The target is a Rieske 2Fe-2S domain-containing protein from Euryarchaeota.

Target sequence: MREKIIGRIEDFPEGRGTGVKLGGLKIAVFNIDGKLYAIHDSCPHKHAPLHESGTNRYNSEKCGGTFLGEIDLELKMIKCPWHGLRFDLETGESPVLKRKIPVYNVVVREDGEVAVVV

Starting antibody Fv, numbered sequentially along each chain: VH: QVQLQQSGPELVRPGASVKISCKASGYDFANDPMNWVKQRPGQGLEWIGWIDPYSGKTKYNEKFKGKATLTVDKSSSTAFMQLSSLTSEDSAVYFCATTIFHGMDYWGQGTTVTVSS VL: DIVMTQAAFSNPVTLGTSASISCRSSKSLLDSGGNIRLYWYLQRPGQSPQLLIYRLSNRYSGVPDRFSGSGSGTDFALRISRVEAEDVGVYYCGQDLRYIVTFGTGTKLELK

Co-folded model of the target and the binder:
Amino acid sequence: MREKIIGRIEDFPEGRGTGVKLGGLKIAVFNIDGKLYAIHDSCPHKHAPLHESGTNRYNSEKCGGTFLGEIDLELKMIKCPWHGLRFDLETGESPVLKRKIPVYNVVVREDGEVAVVV
Amino acid sequence: QVQLQQSGPELVRPGASVKISCKASGYDFANDPMNWVKQRPGQGLEWIGWIDPYSGKTKYNEKFKGKATLTVDKSSSTAFMQLSSLTSEDSAVYFCATTIFHGMDYWGQGTTVTVSS
Amino acid sequence: DIVMTQAAFSNPVTLGTSASISCRSSKSLLDSGGNIRLYWYLQRPGQSPQLLIYRLSNRYSGVPDRFSGSGSGTDFALRISRVEAEDVGVYYCGQDLRYIVTFGTGTKLELK
């Protein structure tokens, strides 16, 4: 396994997701209390960009009340912004779907560089 | 349709315990936390806590730590709240409520608990 | 804990006129995603609470457009235009910042 640099710690603000591309790989990074979590940036249900969890980006009229993505800081989970499916940031598991989202180990180096292990 | 069906009214003695249930249907029970809310007669709403059916994790209002215990049974899509060491202060209507889309957007019908000597 | 403050009663209103219900929080309700996590609930007599307004000003599905929410900082209001008899009940503001929920004490809307 190799470390691949994806940015600096300053590029990953707390309280929201950040989308990163590493070649063809789409990665969503979340900062919770200074710890970074990285998952594949595509919901396995309908391919929603999971880095948009915790934002109010979609019209509430589509689903009789919007499935807005949220960061669940207490549970270390995120909620898909399109359909409200939840995923564990440590395991990639969903309470509902049997498929896991790939998760990536994140390394924060002493100089502030951030890498994922792929 | 999303429905939260609560167990029937309870008449209990001081010092006893009671366990009330909230059966969910019309959505995937494991996906969303279940909240519990207390309302004493003629009074406002008090949040007791929530339980995440997936992980079993809970969060309690500090006022209810030691009073309320939240559990779930995923196989029956049912959430439970046990109230211990009952006093007259525990006489209330208790609601379960969940967040499917926003806030507490789905509520059970309420369970009346009456603590009488 | 974030304290939510409401008056116990609104001024009684005449059917078809407007009403305003105020709510104040002890702290900002702005989350890290830029949302103000302020909610309005109506409890009609003998019923469970129902969600009217989420995240400050958004009407929940099926809620009539005569209900509107507004506010800034720590001061919030629910406005009801053209009050109808079915609007009678107790209105609660609530917040869920950091997944800890608190409600205001409720404001009873009465008709003249």
């Amino acid at each position: 396994m190799r470390e691949k640099i994806i940015g600096r710690i300053e590029d990953f603000p707390e309280g929201r997701g950040t989308g990163v591309k590493l070649g063809g790989l789409k990665i969503a990074v979340f900062n919770i209390d200074g710890k970074l979590y990285a998952i594949h940036d595509s919901c396995p249900h309908k391919h929603a960009p999971l880095h948009e969890s915790g934002t109010n980006r979609y019209n509430s009229e589509k689903c009789g009340g919007t499935f807005l993505g949220e960061i669940d800081l207490e549970l270390k989970m995120i909620k898909c912004p399109w359909h409200g499916l939840r995923f564990d940031l440590e395991t990639g598991e969903s309470p509902v779907l049997k498929r896991k989202i790939p998760v990536y180990n994140v390394v924060v180096r002493e100089d502030g560089e951030v890498a994922v292990v792929v | 349709q999303v429905q939260l069906q609560q167990s029937g009214p309870e008449l209990v003695r001081p010092g006893a315990s009671v366990k009330i249930s909230c059966k969910a249907s019309g959505y995937d029970f494991a996906n969303d936390p279940m909240n519990w809310v207390k309302q004493r007669p003629g009074q406002g709403l008090e949040w007791i806590g929530w339980i995440d059916p997936y992980s079993g994790k809970t969060k309690y209002n500090e006022k209810f730590k030691g009073k309320a215990t939240l559990t779930v049974d995923k196989s029956s899509s049912t959430a439970f709240m046990q109230l211990s060491s009952l006093t007259s202060e525990d006489s209330a209507v208790y609601f379960c409520a969940t967040t499917i889309f926003h806030g507490m957007d789905y509520w059970g019908q309420g369970t009346t608990v009456t603590v009488s000597s | 804990d974030i304290v939510m403050t409401q008056a116990a009663f609104s001024n009684p209103v005449t059917l078809g006129t407007s009403a305003s219900i105020s709510c104040r929080s002890s702290k900002s309700l702005l989350d890290s995603g830029g949302n103000i996590r302020l909610y309005w609930y109506l409890q009609r007599p003998g019923q469970s609470p129902q969600l009217l307004i989420y995240r400050l000003s958004n009407r929940y599905s099926g809620v009539p457009d005569r209900f509107s929410g507004s506010g800034s900082g720590t001061d919030f209001a629910l406005r009801i235009s053209r009050v109808e008899a079915e609007d009678v009940g107790v209105y609660y503001c609530g917040q869920d910042l950091r997944y800890i929920v608190t409600f205001g004490t409720g404001t009873k809307l009465e008709l003249k």

Every structure here is a prediction, and every binding outcome is computed from those structures rather than measured.

The first mutant is VH Y54E, in CDR-H2, where the tyrosine hydrogen bonds to target E93 and rests against P95. If Y54E is engineered into this binder, the target is predicted to find it a far looser partner. The mutant has no reliable pose, so the reason is a guess: glutamate gives up the ring and brings a negative charge toward E93. The starting design remains the template.

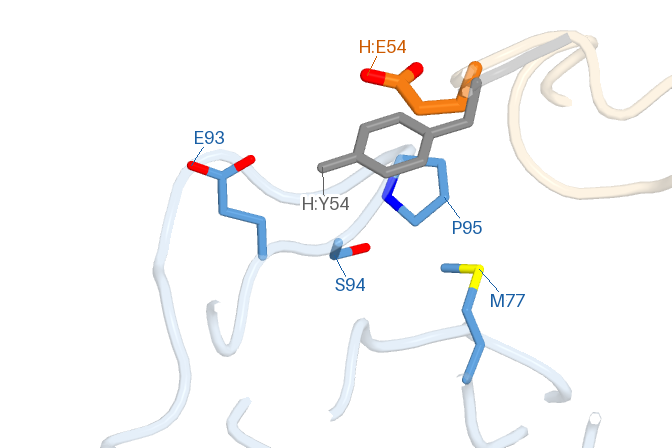
VH Y54E laid onto the earlier pose beside target E93 and P95, with the old side chain gray, the new one orange and target residues blue. Each close-up shows one of several predicted models, with close polar atoms joined by dashes; only those that persist from model to model count as bonds in the text.

Next comes VH D52T/F101I with VL S61F. VH D52 lies against target L75 and forms a salt bridge with R86, VH F101 meets target F67, and VL S61 has no lasting contact. This form of the binder is expected to grip less tightly. Its pose is also uncertain. Losing the salt bridge is a plausible cost, but the substitutions can't be separated, and none is kept.

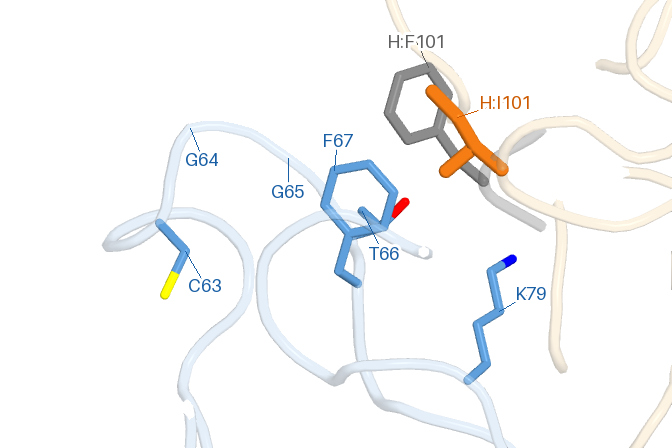
VH F101I with target residues C63 to F67 and K79.

VH D28F/S55K with VL S32G touches three loops. VH D28 sits against target V96, VH S55 grazes target L75, and VL S32 hydrogen bonds to the backbone of target G15. The combination improves predicted binding and becomes the template.

VH F28 offers V96 a greasier neighbor, while VL G32 only skims the target. VH K55 reaches along target M77, hydrogen bonds to the L75 backbone and forms a salt bridge with D88. That looks persuasive, though the credit belongs to the set.

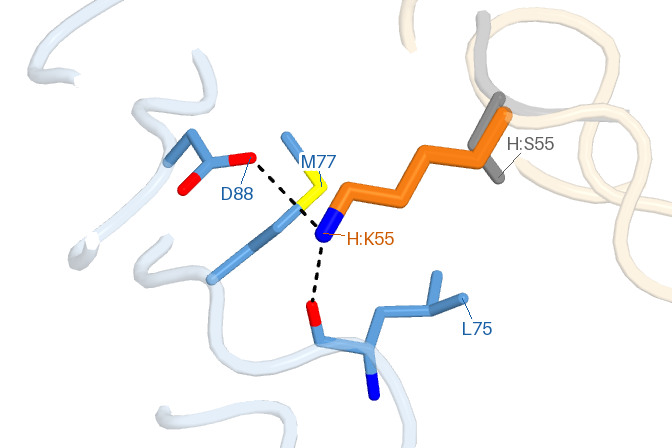
VH S55K with target L75, M77 and D88.

VL G33E changes a CDR-L1 glycine whose backbone hydrogen bonds to that of target G15. When it is modeled, the complex is destabilized. The glutamate contacts target G54 and I71 and bonds to the G54 backbone, but salt bridges from VH D32 to target R86 and VH K59 to target E74 disappear. A side chain here may nudge the whole Fv out of position. Glycine stays.

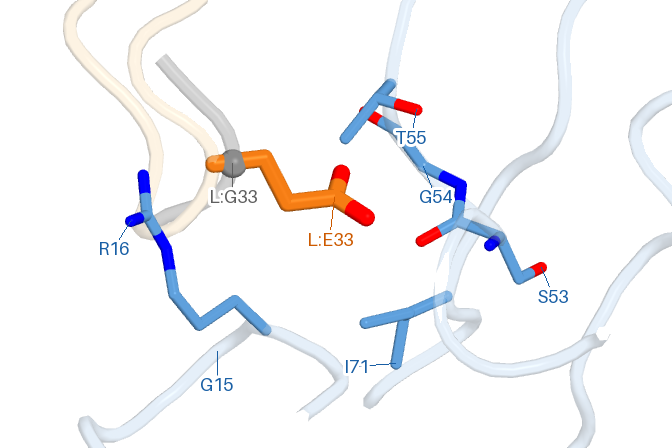
VL G33E with target G15, G54 and I71.

VH K59S/F101Y with VL G33Y revisits that glycine, along with the lysine paired with target E74 and the phenylalanine against target F67. When these are introduced, the predicted complex is weaker, and the template stands. VH S59 lets go of E74, VH Y101 touches target C63 and F67, and VL Y33 spreads across target R16, S53 to T55 and I71. The added contact apparently doesn't repay the lost salt bridge or a disturbed loop.

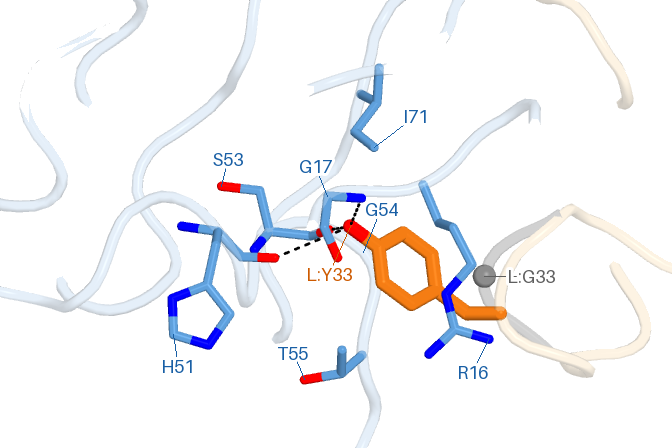
VL G33Y with target R16, S53, G54, T55 and I71.

VH Y54V returns to the tyrosine, which in this template lies against target M77, S94 and P95 and bonds to E93. With valine engineered in, the target should find the binder a looser partner, according to the prediction. Only the P95 contact survives, and the VH D32 bridge to target R86 goes too. Like glutamate, valine probably can't cover the surface that the ring does. Tyrosine stays.

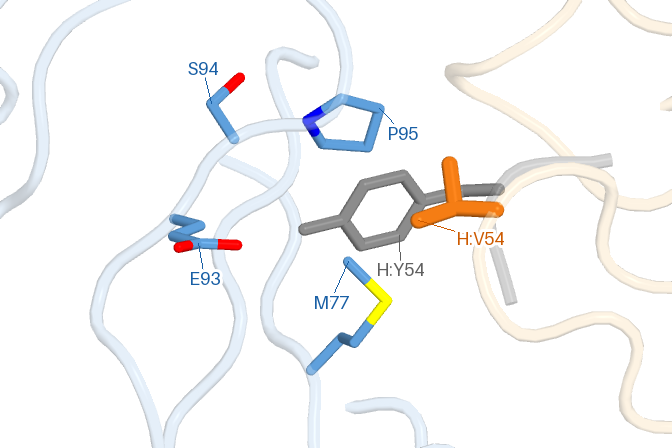
VH Y54V with target M77, E93, S94 and P95.

VH F28M swaps the CDR-H1 ring resting on target V96 for a flexible chain. The F28M form is predicted to grip about as tightly. Methionine covers the same valine, suggesting that this contact needs no ring. The VH D32 bridge to target R86 vanishes here too, without evident cost. The template keeps phenylalanine.

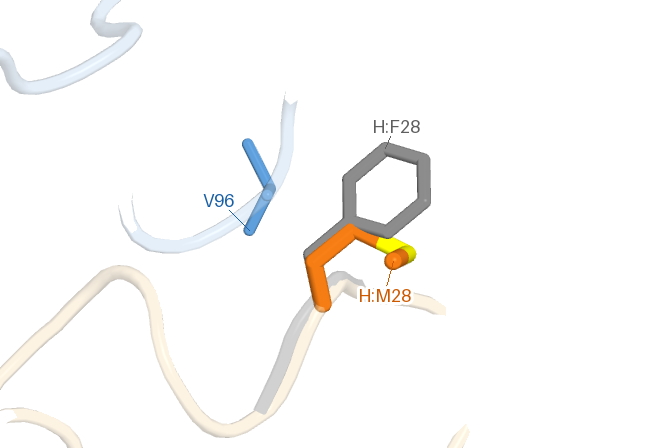
VH F28M beside target V96.

VH F101R puts a charge in CDR-H3, where phenylalanine lies against target F67. The substitution improves computed binding and joins the template. Arginine hydrogen bonds to target T66 and leans on L68, although VL R55 loses its bond to the target G69 backbone. A long side chain with a polar tip likely suits this loop of mixed polar and greasy residues.

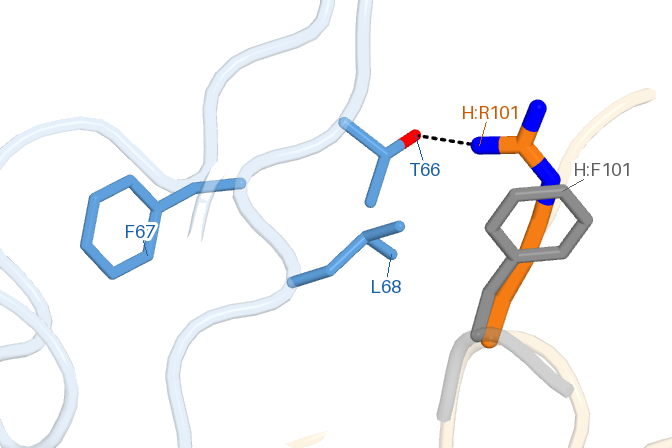
VH F101R with target T66, F67 and L68.

VH A30K lengthens a CDR-H1 residue that just brushes target P95. When it is modeled, the complex is essentially unaffected. Lysine does no more than brush P95 either, and its charge seems to find no partner. Alanine stays.

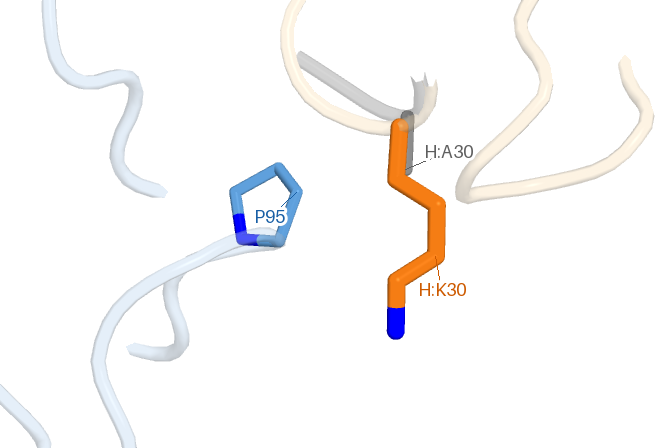
VH A30K near target P95.

Then comes VH N31T/T99D with VL G33T. VH N31 hydrogen bonds to the backbones of target G84 and R86 and touches R86 and V96. VH T99 grazes target K79, and VL G33 lightly meets target G15, R16 and G54 to N56. With all three introduced, the predicted complex is weaker, and none is kept.

VH T31 retains only its backbone bond to R86, VH D99 bonds to K79 through its backbone, and VL T33 presses against R16, G54 and T55. Losing the asparagine's bonds may hurt, as may crowding CDR-L1, but this mutant can't say which.

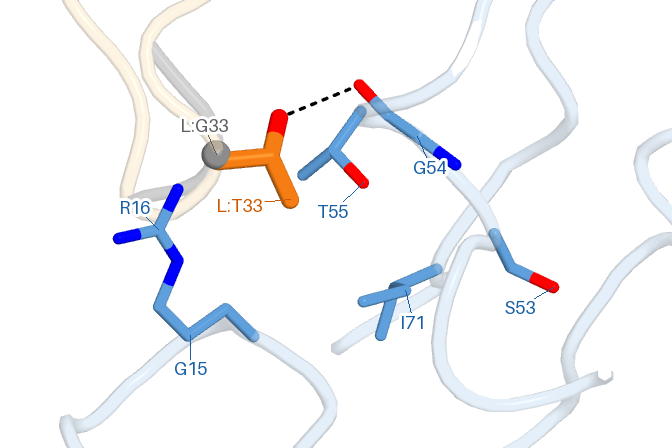
VL G33T with target R16, G54 and T55.

VH F28Y adds a hydroxyl to the ring against target V96. If it is engineered in, the target is expected to find a nearly unchanged partner. Tyrosine makes the same contact, so a large hydrophobic surface seems sufficient here. Phenylalanine remains in the template.

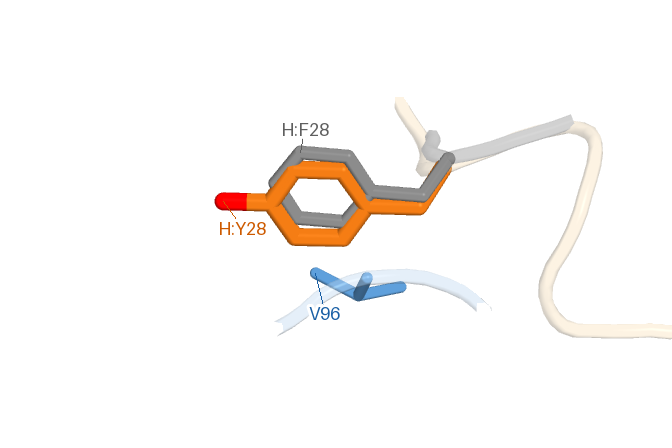
VH F28Y beside target V96.

VL R59G removes a CDR-L2 arginine that only skims target E61. The R59G form grips about as tightly in the prediction. Glycine makes no lasting contact. Elsewhere, VL G33 gains a backbone bond with target G15, while VL D96 comes close to the like-charged target E70. The arginine probably contributes little, but the template is left as it is.

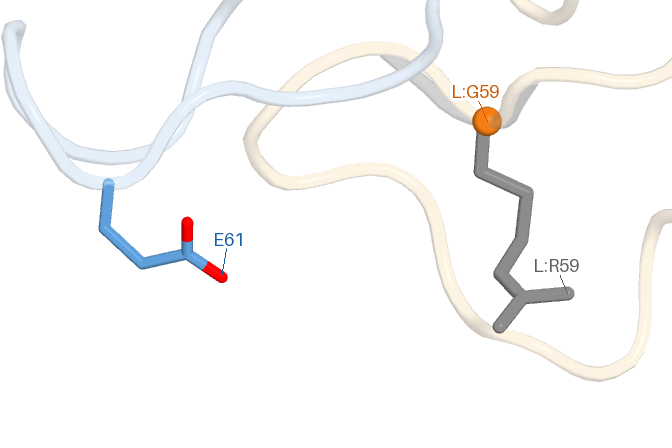
VL R59G near target E61.

VH I100V trims a CDR-H3 residue whose backbone hydrogen bonds to target K79. The substitution hardly moves predicted binding. Valine only grazes K79, and VH R101 loses its bond to target T66. The contacts don't explain why these losses cost nothing evident. Isoleucine stays.

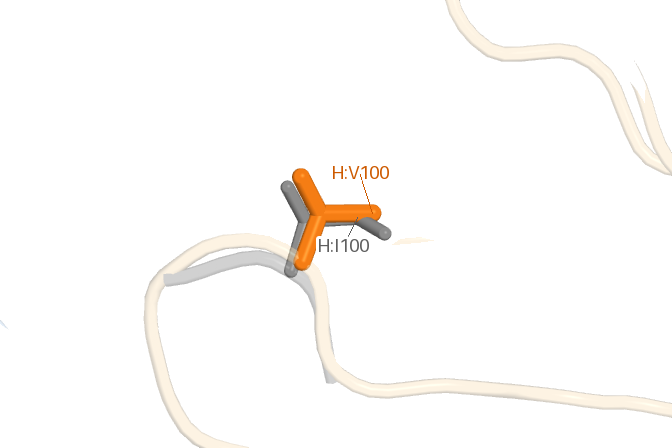
VH I100V, with no target residue close enough to be drawn.

VH P33L replaces a CDR-H1 proline in faint contact with target L75 and R86. When it is modeled, the complex is stabilized, and leucine enters the template. Its own contacts remain faint, now including target D72, so they don't explain the gain.

The loop may be settling differently without proline. The backbone bond to target R86 passes from VH N31 to VH A30, and the VH T99 backbone bonds to target K79. VH Y54 also loses target E93 and S94, hinting that its ring matters more than its hydrogen bond.

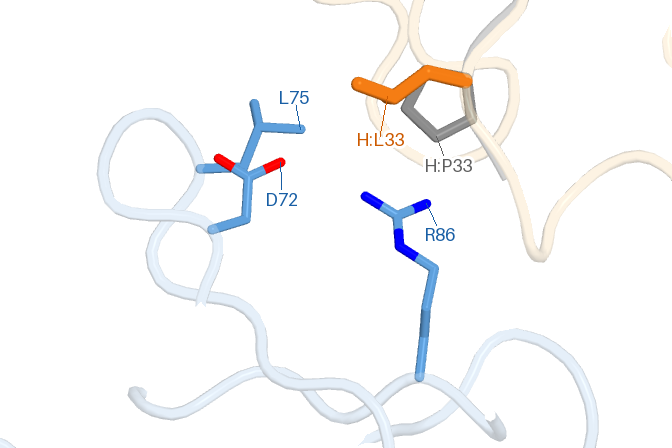
VH P33L with target D72, L75 and R86.

VL N35D charges a CDR-L1 asparagine that bonds to the backbone of target G54 and lies against N56. When it is introduced, the computed complex is weaker. Aspartate scarcely reaches G54, and VL G33 and G34 lose their backbone bonds to N56. Unlike asparagine, its side chain can't donate a hydrogen bond, which likely loosens the loop. Asparagine stays.

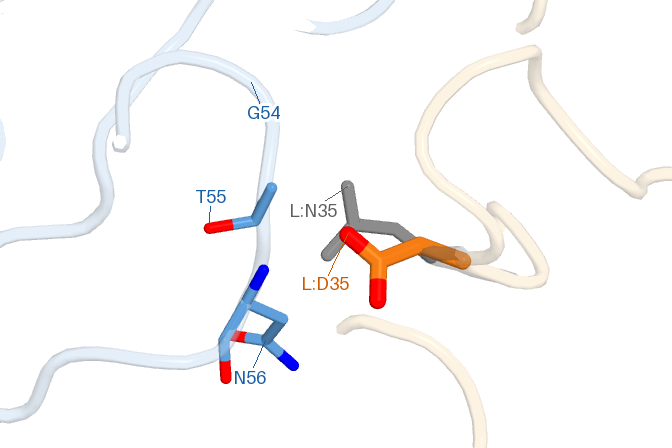
VL N35D with target G54, T55 and N56.

VL Y99N shrinks a CDR-L3 tyrosine that hydrogen bonds to target E70 and rests on D72. If it is engineered in, the target is predicted to find a tighter partner, and the substitution is kept. Asparagine hydrogen bonds to D72, and a small amide plausibly suits that acid better than a ring does. Meanwhile, VH R101 shifts its contact from target F67 to L68.

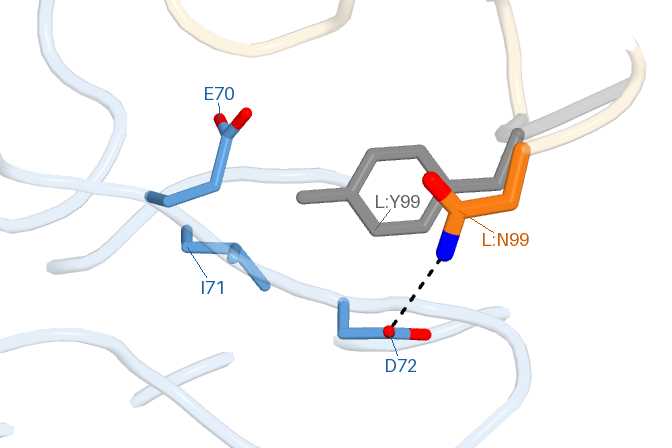
VL Y99N with target E70, I71 and D72.

This last mutant is the best overall, carrying VH D28F/P33L/S55K/F101R and VL S32G/Y99N. It has a confidently modeled interface and is predicted to bind far better than the starting design.

Final sequence: VH: QVQLQQSGPELVRPGASVKISCKASGYFFANDLMNWVKQRPGQGLEWIGWIDPYKGKTKYNEKFKGKATLTVDKSSSTAFMQLSSLTSEDSAVYFCATTIRHGMDYWGQGTTVTVSS VL: DIVMTQAAFSNPVTLGTSASISCRSSKSLLDGGGNIRLYWYLQRPGQSPQLLIYRLSNRYSGVPDRFSGSGSGTDFALRISRVEAEDVGVYYCGQDLRNIVTFGTGTKLELK

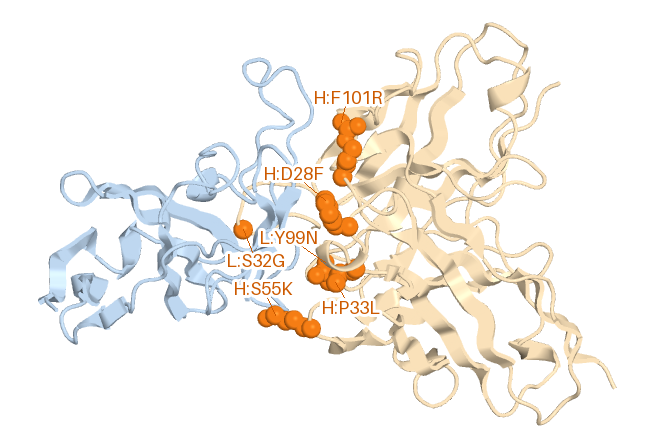
The final complex, with the target pale blue, the binder pale orange and changed side chains as orange spheres.

What the predictions favor against this target is a binder that meets its charges with suitable partners. In the final model, VH K55 pairs with target D88, VH K57 with target E74, and VL R37 and R55 with target E70. VH D32 and D52 answer target K79 and R86, though these pairings were not tested singly. Single substitutions support arginine at VH 101 by target T66 and L68, asparagine at VL 99 by target D72, and leucine over proline at VH 33.

The hydrophobic spots differ in how choosy they are. Target M77 and P95 favor the tyrosine at VH 54, while target V96 accepts phenylalanine, methionine or tyrosine at VH 28. Target backbone is held by the asparagines at VH 31 and VL 35, and by the glycines at VL 33 and 34.

The predictions argue against a small or acidic residue at VH 54 and an aspartate at VL 35. They also favor leaving VL 33 as glycine, since every mutant with a side chain there fared worse, however much of the target it touched.